**Interviewer:** The target is a *Streptomyces* SsgA family regulator of sporulation and cell division, and the site is a patch of its helices and nearby loops.

The target sequence: MALTTVERELVCQLVLEDGRSVAVPTRLVYRTDDPYAVRVAFHTDSDTPVEWCFARDLLIEGVFQPTGQGDVRIWPGKTPRTMGFVYLLLAVPGEHALLQVPALALSAWTERTLRVVPAGSESSPSGD

The starting 84-residue minibinder: SLLEELEELGEESDDLEEVIEAFQELMEQAKTKNEAVRLFLVFHEIIARMADKVPEEEVDRAYDTLMEIASEVFNGGRYANLPN

Computed backbone of the complex, before any changes:
Amino acid sequence: MALTTVERELVCQLVLEDGRSVAVPTRLVYRTDDPYAVRVAFHTDSDTPVEWCFARDLLIEGVFQPTGQGDVRIWPGKTPRTMGFVYLLLAVPGEHALLQVPALALSAWTERTLRVVPAGSESSPSGD
Amino acid sequence: SLLEELEELGEESDDLEEVIEAFQELMEQAKTKNEAVRLFLVFHEIIARMADKVPEEEVDRAYDTLMEIASEVFNGGRYANLPN
Repeated sequence: MALTTVERELVCQLVLEDGRSVAVPTRLVYRTDDPYAVRVAFHTDSDTPVEWCFARDLLIEGVFQPTGQGDVRIWPGKTPRTMGFVYLLLAVPGEHALLQVPALALSAWTERTLRVVPAGSESSPSGD
Repeated sequence: SLLEELEELGEESDDLEEVIEAFQELMEQAKTKNEAVRLFLVFHEIIARMADKVPEEEVDRAYDTLMEIASEVFNGGRYANLPN
């Protein structure tokens, strides 16, 4: 099967301890040669982008209800002010990073990855 | 397709309650888990798009419906046994 990559650029908000947020240019990447995982690259406008890799299943569930494994927790915003976001909590050495991810872009991109490699078909991604 | 029907309704309707009912009907017609998951991702996208255009009460009901169905997909409910 040829490698296919599904990408989306968006802007996350990094939530600071004092309640302010900082815009973080971000790229979502899904590769069919690693079909169980998604990749999120932060600070794509810098010389040193930071990439995280975690299970697509965590993202699919985390858009709708709290989930997590290891260093990653994901949950949807549930108030009128936060419904437009999905929260992503990443454990980094000595602290945590809390990001708000635009829910619309995330859901649309996630659906596109399922179009290319259906859920449950990841072990046989050599589809036509 | 089920997805095209939901997408078209989400673009044409001013009434989120109408979209909620259609989403539930389309979920009952889903034949695969992949199709069910894609339907509720599309529905989530529609809710997000309409949230500032409809009463907050309708948005709340839409999210409640979405979360209830998601539970039936992820926590062993009626959609958990669909083939992939």

How do they meet?

**Designer:** Mainly through the binder's third and fourth helices, which surround target Phe64 and lie along the target's helical stretch from Leu104 to Arg115. All structures and binding effects here are computed, with no experimental test. Each mutant is compared with the template, meaning the best design so far.

**Interviewer:** Would Ser71Arg in the binder help or hurt the interaction?

**Designer:** Hurt, by prediction. Ser71, on helix 4, only grazes target Gln65. The mutant has no reliable modelled placement, so why the long, charged arginine fares worse is unclear.

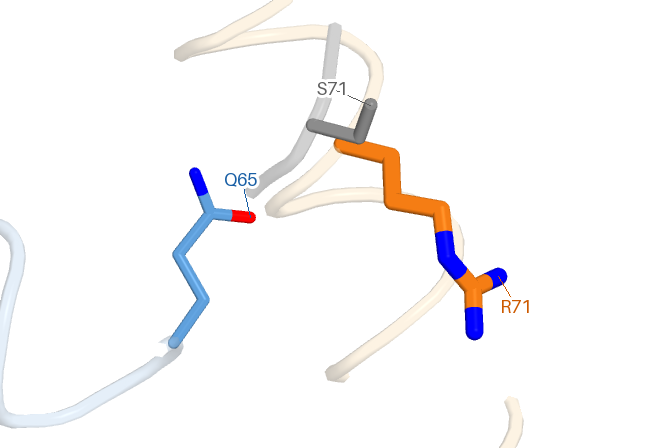
Ser71Arg near target Gln65, with the old side chain gray, the new one orange and target residues blue. Dashes in these pictures mark polar contacts in a single prediction; a bond that most other predictions lack is treated as absent in the text.

**Interviewer:** Does Arg38Ile tend to improve or spoil binding?

**Designer:** It is predicted to spoil it. Arg38, on helix 3, lies against target Glu111, Leu114 and Arg115, forming a salt bridge with the glutamate. Isoleucine cannot pair charges, which may matter in this template, but the mutant's bound arrangement is uncertain.

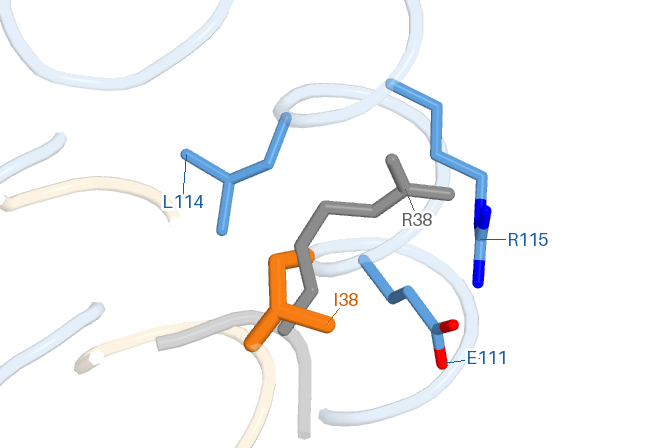
Arg38Ile with target Glu111, Leu114 and Arg115.

**Interviewer:** Tell me what Val37Leu does to affinity.

**Designer:** It leaves predicted affinity about unchanged. Valine on helix 3 just brushes target Ile60 and Leu114, while the longer leucine rests against Ile60. The added contact brings no clear gain, so valine stays.

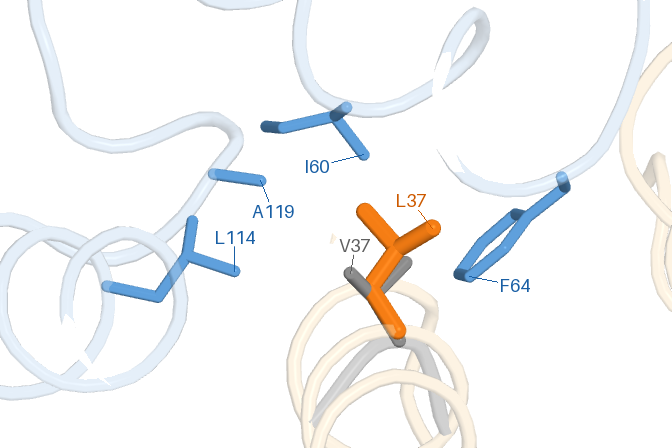
Val37Leu with target Ile60, Phe64, Leu114 and Ala119.

**Interviewer:** Does His44Asn bring stronger binding than the template's?

**Designer:** No, modelled binding weakens sharply. His44, on helix 3, contacts target Val63 and Phe64 and hydrogen-bonds to Ser107. Asparagine is also polar but may be too small to do both jobs, though the mutant cannot be placed well enough to tell.

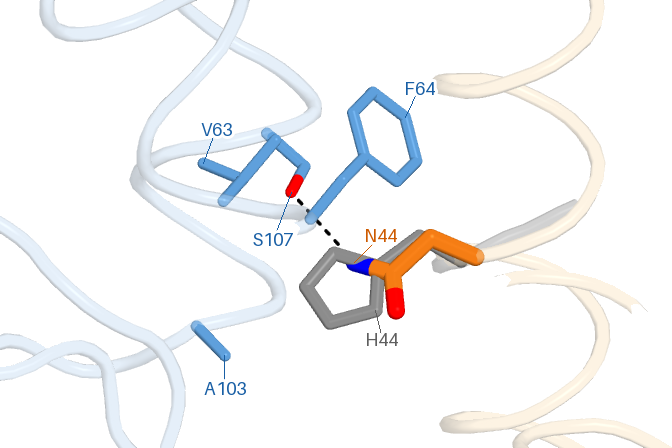
His44Asn with target Val63, Phe64, Ala103 and Ser107.

**Interviewer:** I only have budget for mutants that improve binding. Does Asn34Tyr qualify?

**Designer:** It doesn't; predicted binding drops steeply. Asn34, on helix 3, sits against Pro118 in a target loop and hydrogen-bonds to the backbone of Ala119. A bulky ring probably cannot reproduce that fit, although no dependable complex emerges.

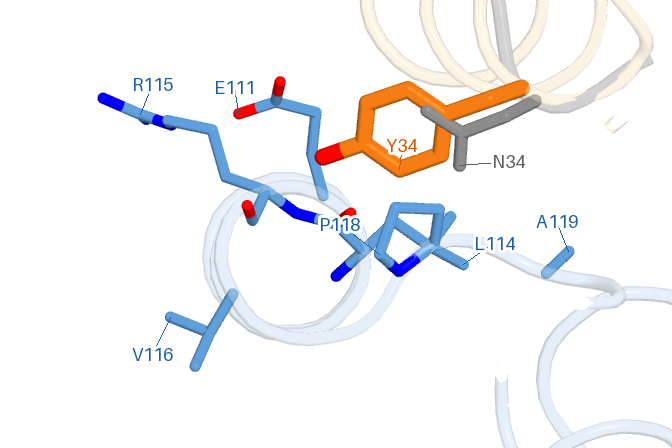
Asn34Tyr laid onto the template's pose, near target Pro118 and Ala119.

**Interviewer:** Would Leu41Ile help or hurt?

**Designer:** Hurt badly, according to the prediction. Leu41, on helix 3, nestles among target Phe64, Thr110 and Glu111. Isoleucine is similarly hydrophobic but branches nearer the backbone, which may suit this spot or the helix less well. The mutant's own contacts are unresolved.

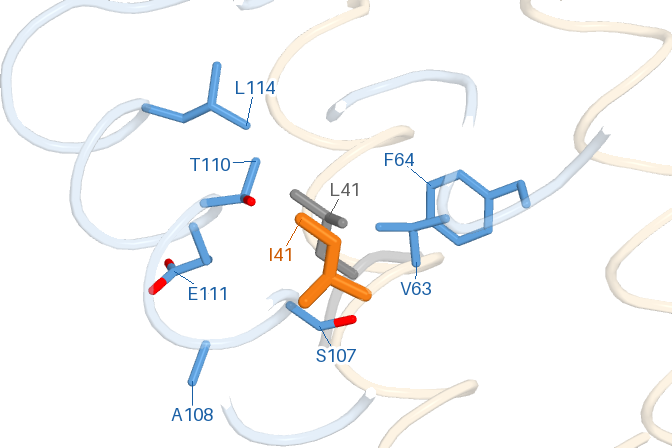
Leu41Ile amid target residues including Phe64, Thr110 and Glu111.

**Interviewer:** Is Asn34Ser likely to improve or spoil binding?

**Designer:** It is expected to spoil it severely. The mutant has no trustworthy placement, but serine may be too short to reach the backbone of target Ala119. With both a larger and a smaller replacement faring poorly, asparagine's particular geometry seems to matter.

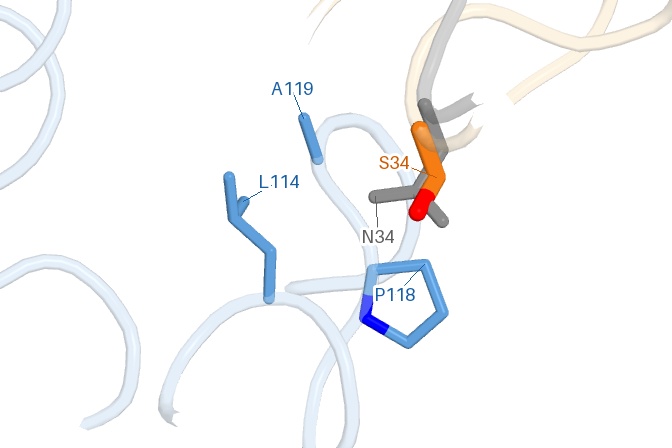
Asn34Ser laid onto the template's pose, with target Leu114, Pro118 and Ala119.

**Interviewer:** Tell me what Arg38Asn does to affinity.

**Designer:** It lowers computed affinity greatly. Asparagine lacks the charge that pairs with target Glu111 and the long chain that reaches Leu114. Those losses are a possible cause, but how this mutant would sit is uncertain.

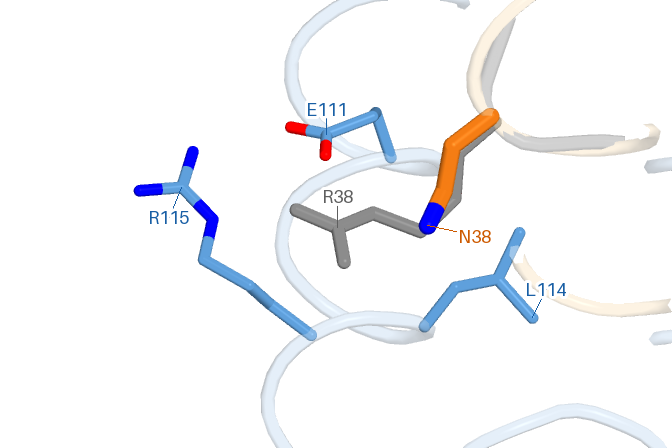
Arg38Asn laid onto the template's pose, with target Glu111, Leu114 and Arg115.

**Interviewer:** Does Ala48Leu give stronger binding than the template?

**Designer:** Yes, much stronger binding is predicted. Ala48, on helix 3, has no lasting target contact, whereas leucine reaches target Met83, Ala103 and Leu104, probably burying hydrophobic surface that alanine leaves open. Elsewhere, binder Tyr63 gains a hydrogen bond to the backbone of target Gly77, and binder Glu45 gains contact with target Ser107 and Ala108. This mutant becomes the template.

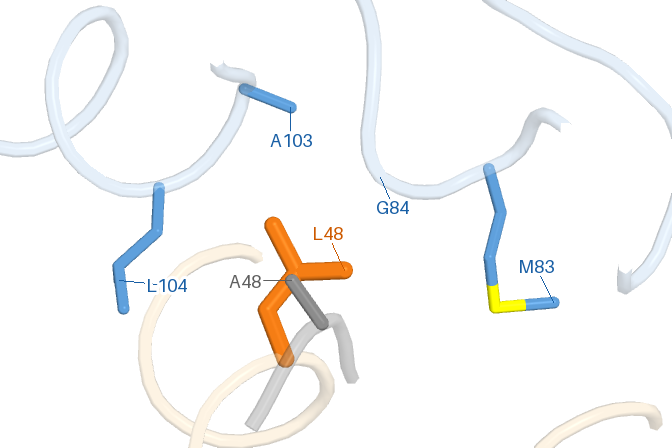
Ala48Leu with target Met83, Gly84, Ala103 and Leu104.

**Interviewer:** Does Arg49Pro earn a place in my budget?

**Designer:** It doesn't; computed binding falls a long way. Arg49 leans on target Leu104, which proline scarcely reaches. Proline also lacks the backbone hydrogen that a helix needs, so it may distort helix 3 right beside Leu48.

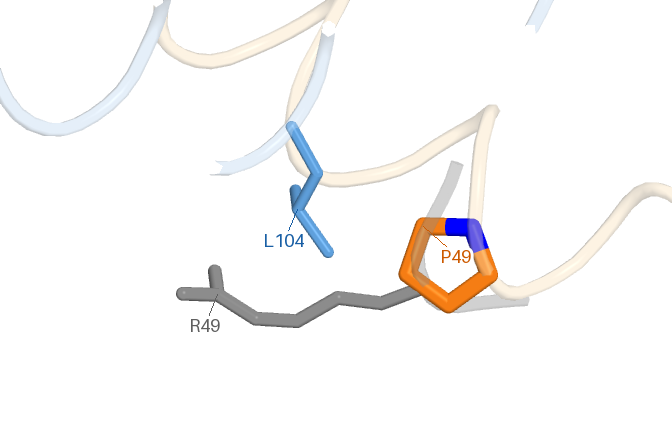
Arg49Pro with target Leu104.

**Interviewer:** Would Phe40Leu help or hurt the interaction?

**Designer:** Help, the prediction says. Both side chains meet target Phe64 from helix 3, and binder Glu45 gains a hydrogen bond to the backbone of target Ala108. The smaller leucine may let the helix settle better, though its own contacts don't explain the gain. The template now carries Phe40Leu/Ala48Leu.

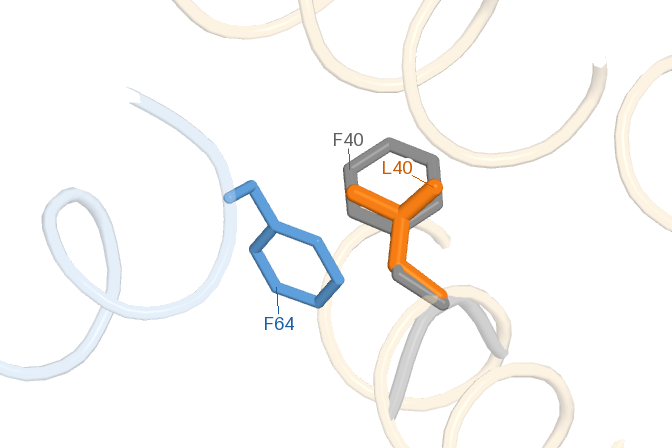
Phe40Leu with target Phe64.

**Interviewer:** Does Arg38Ser tend to improve or spoil binding?

**Designer:** It seems to do neither in the model. Serine loses the salt bridge and only skims target Glu111 and Leu114, so that bridge is dispensable here. Perhaps the improved template depends less on it, but isoleucine and asparagine appear only in the starting design, so side chain and background cannot be separated. Arginine stays.

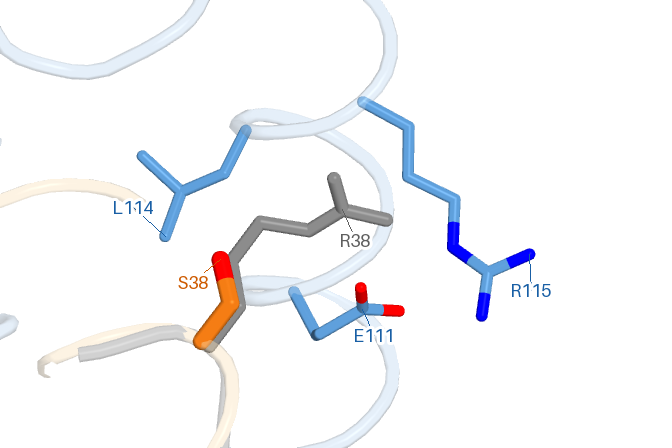
Arg38Ser with target Glu111, Leu114 and Arg115.

**Interviewer:** Tell me what Leu41Lys does to affinity.

**Designer:** It lowers predicted affinity drastically. Lysine keeps leucine's target neighbours, Phe64, Ser107, Thr110 and Glu111, and even hydrogen-bonds to Ser107, while binder Arg38 and Val42 lose some contact. Burying a charge beside Phe64 probably costs more than the hydrogen bonding repays.

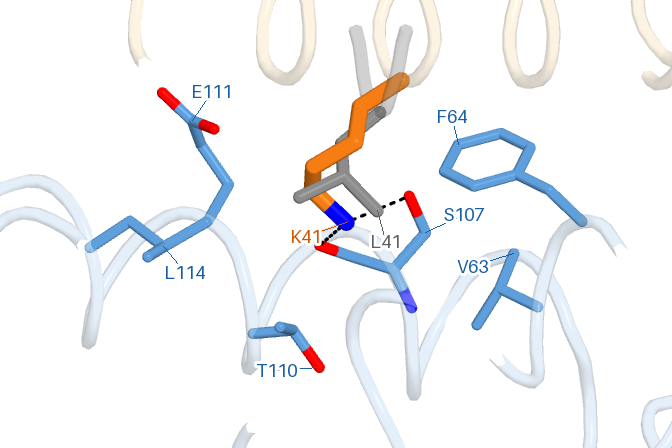
Leu41Lys amid target residues including Phe64, Ser107 and Glu111.

**Interviewer:** Does Met67Ala bring stronger binding than the template's?

**Designer:** No; modelled binding roughly matches it. Met67, on helix 4, touches target Phe64 and Pro76. Alanine holds neither, and binder Tyr63 loses its bond to target Gly77, while binder Phe74 picks up target Gln65. Methionine seems to add little overall, but it remains.

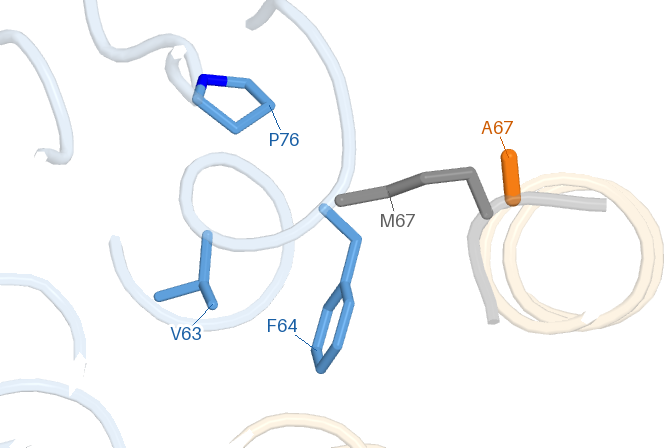
Met67Ala with target Val63, Phe64 and Pro76.

**Interviewer:** With my budget limited to improvements, does Leu66Ile qualify?

**Designer:** It doesn't; predicted binding is flat. Either side chain meets target Phe64 from helix 4, so this position seems less particular about branching than binder position 41. Leucine is kept.

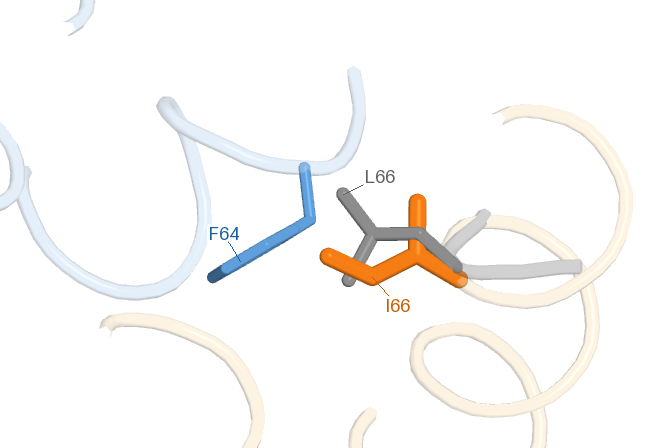
Leu66Ile with target Phe64.

**Interviewer:** Would Leu41Phe help or hurt?

**Designer:** Neither, really, as modelled. The ring keeps leucine's contacts and extends to target Ile60, Val63 and Leu114, but binder Glu45 loses its hydrogen bond to target Ala108. These changes may offset each other, and the template stands.

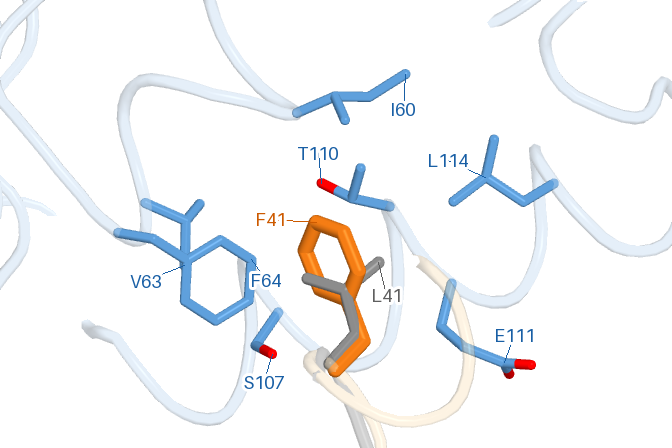
Leu41Phe amid target residues including Ile60, Val63, Phe64 and Leu114.

**Interviewer:** Does the Arg38Met substitution improve or spoil binding?

**Designer:** It is predicted to do neither. Methionine still lies along target Glu111, Leu114 and Arg115. It gives up the attraction to Glu111 but also removes a positive charge near Arg115, plausibly an even trade. It is not carried forward.

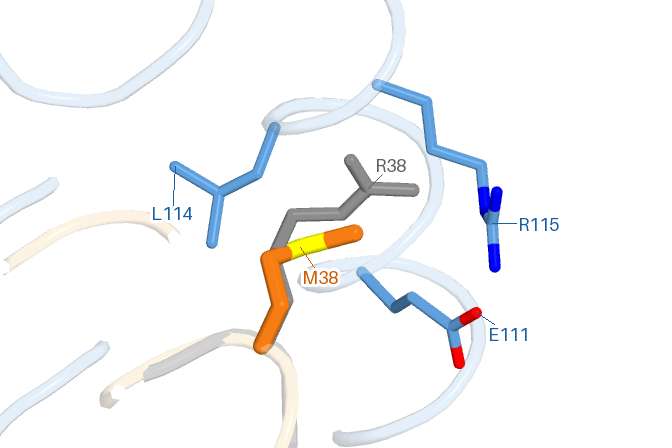
Arg38Met with target Glu111, Leu114 and Arg115.

**Interviewer:** Which design comes out best?

**Designer:** Phe40Leu/Ala48Leu, which has a confidently modelled interface and is predicted to bind far better than the start.

Its sequence: SLLEELEELGEESDDLEEVIEAFQELMEQAKTKNEAVRLLLVFHEIILRMADKVPEEEVDRAYDTLMEIASEVFNGGRYANLPN

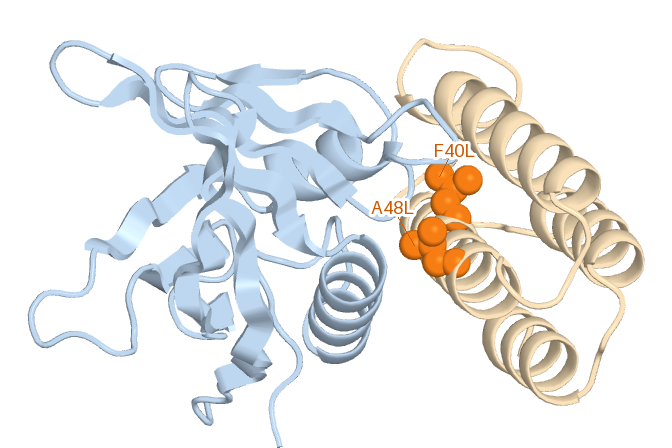
The whole final complex, with the target pale blue, the binder pale orange and the Phe40Leu/Ala48Leu side chains as orange spheres.

**Interviewer:** What does this target want from a binder?

**Designer:** The predictions favor hydrophobic cover in two places. Binder Leu48 covers target Met83, Ala103 and Leu104 and gives the largest gain. Binder Leu40, Leu41, Leu66 and Phe74 gather around target Phe64. Within that binder cluster, position 40 prefers leucine to phenylalanine, position 41 accepts either, and position 66 tolerates isoleucine.

They also favor keeping two polar binder residues, Asn34 for the backbone of target Ala119 and His44 for target Ser107. Binder positions 38 and 67 look forgiving in the improved template, although replacing Arg38 with isoleucine or asparagine is costly in the starting design.

In the binder, the predictions argue against isoleucine or lysine at 41, proline at 49 and arginine at 71. Extra contacts alone do not ensure better predicted binding: a side chain's shape and polarity need to suit the surface it covers.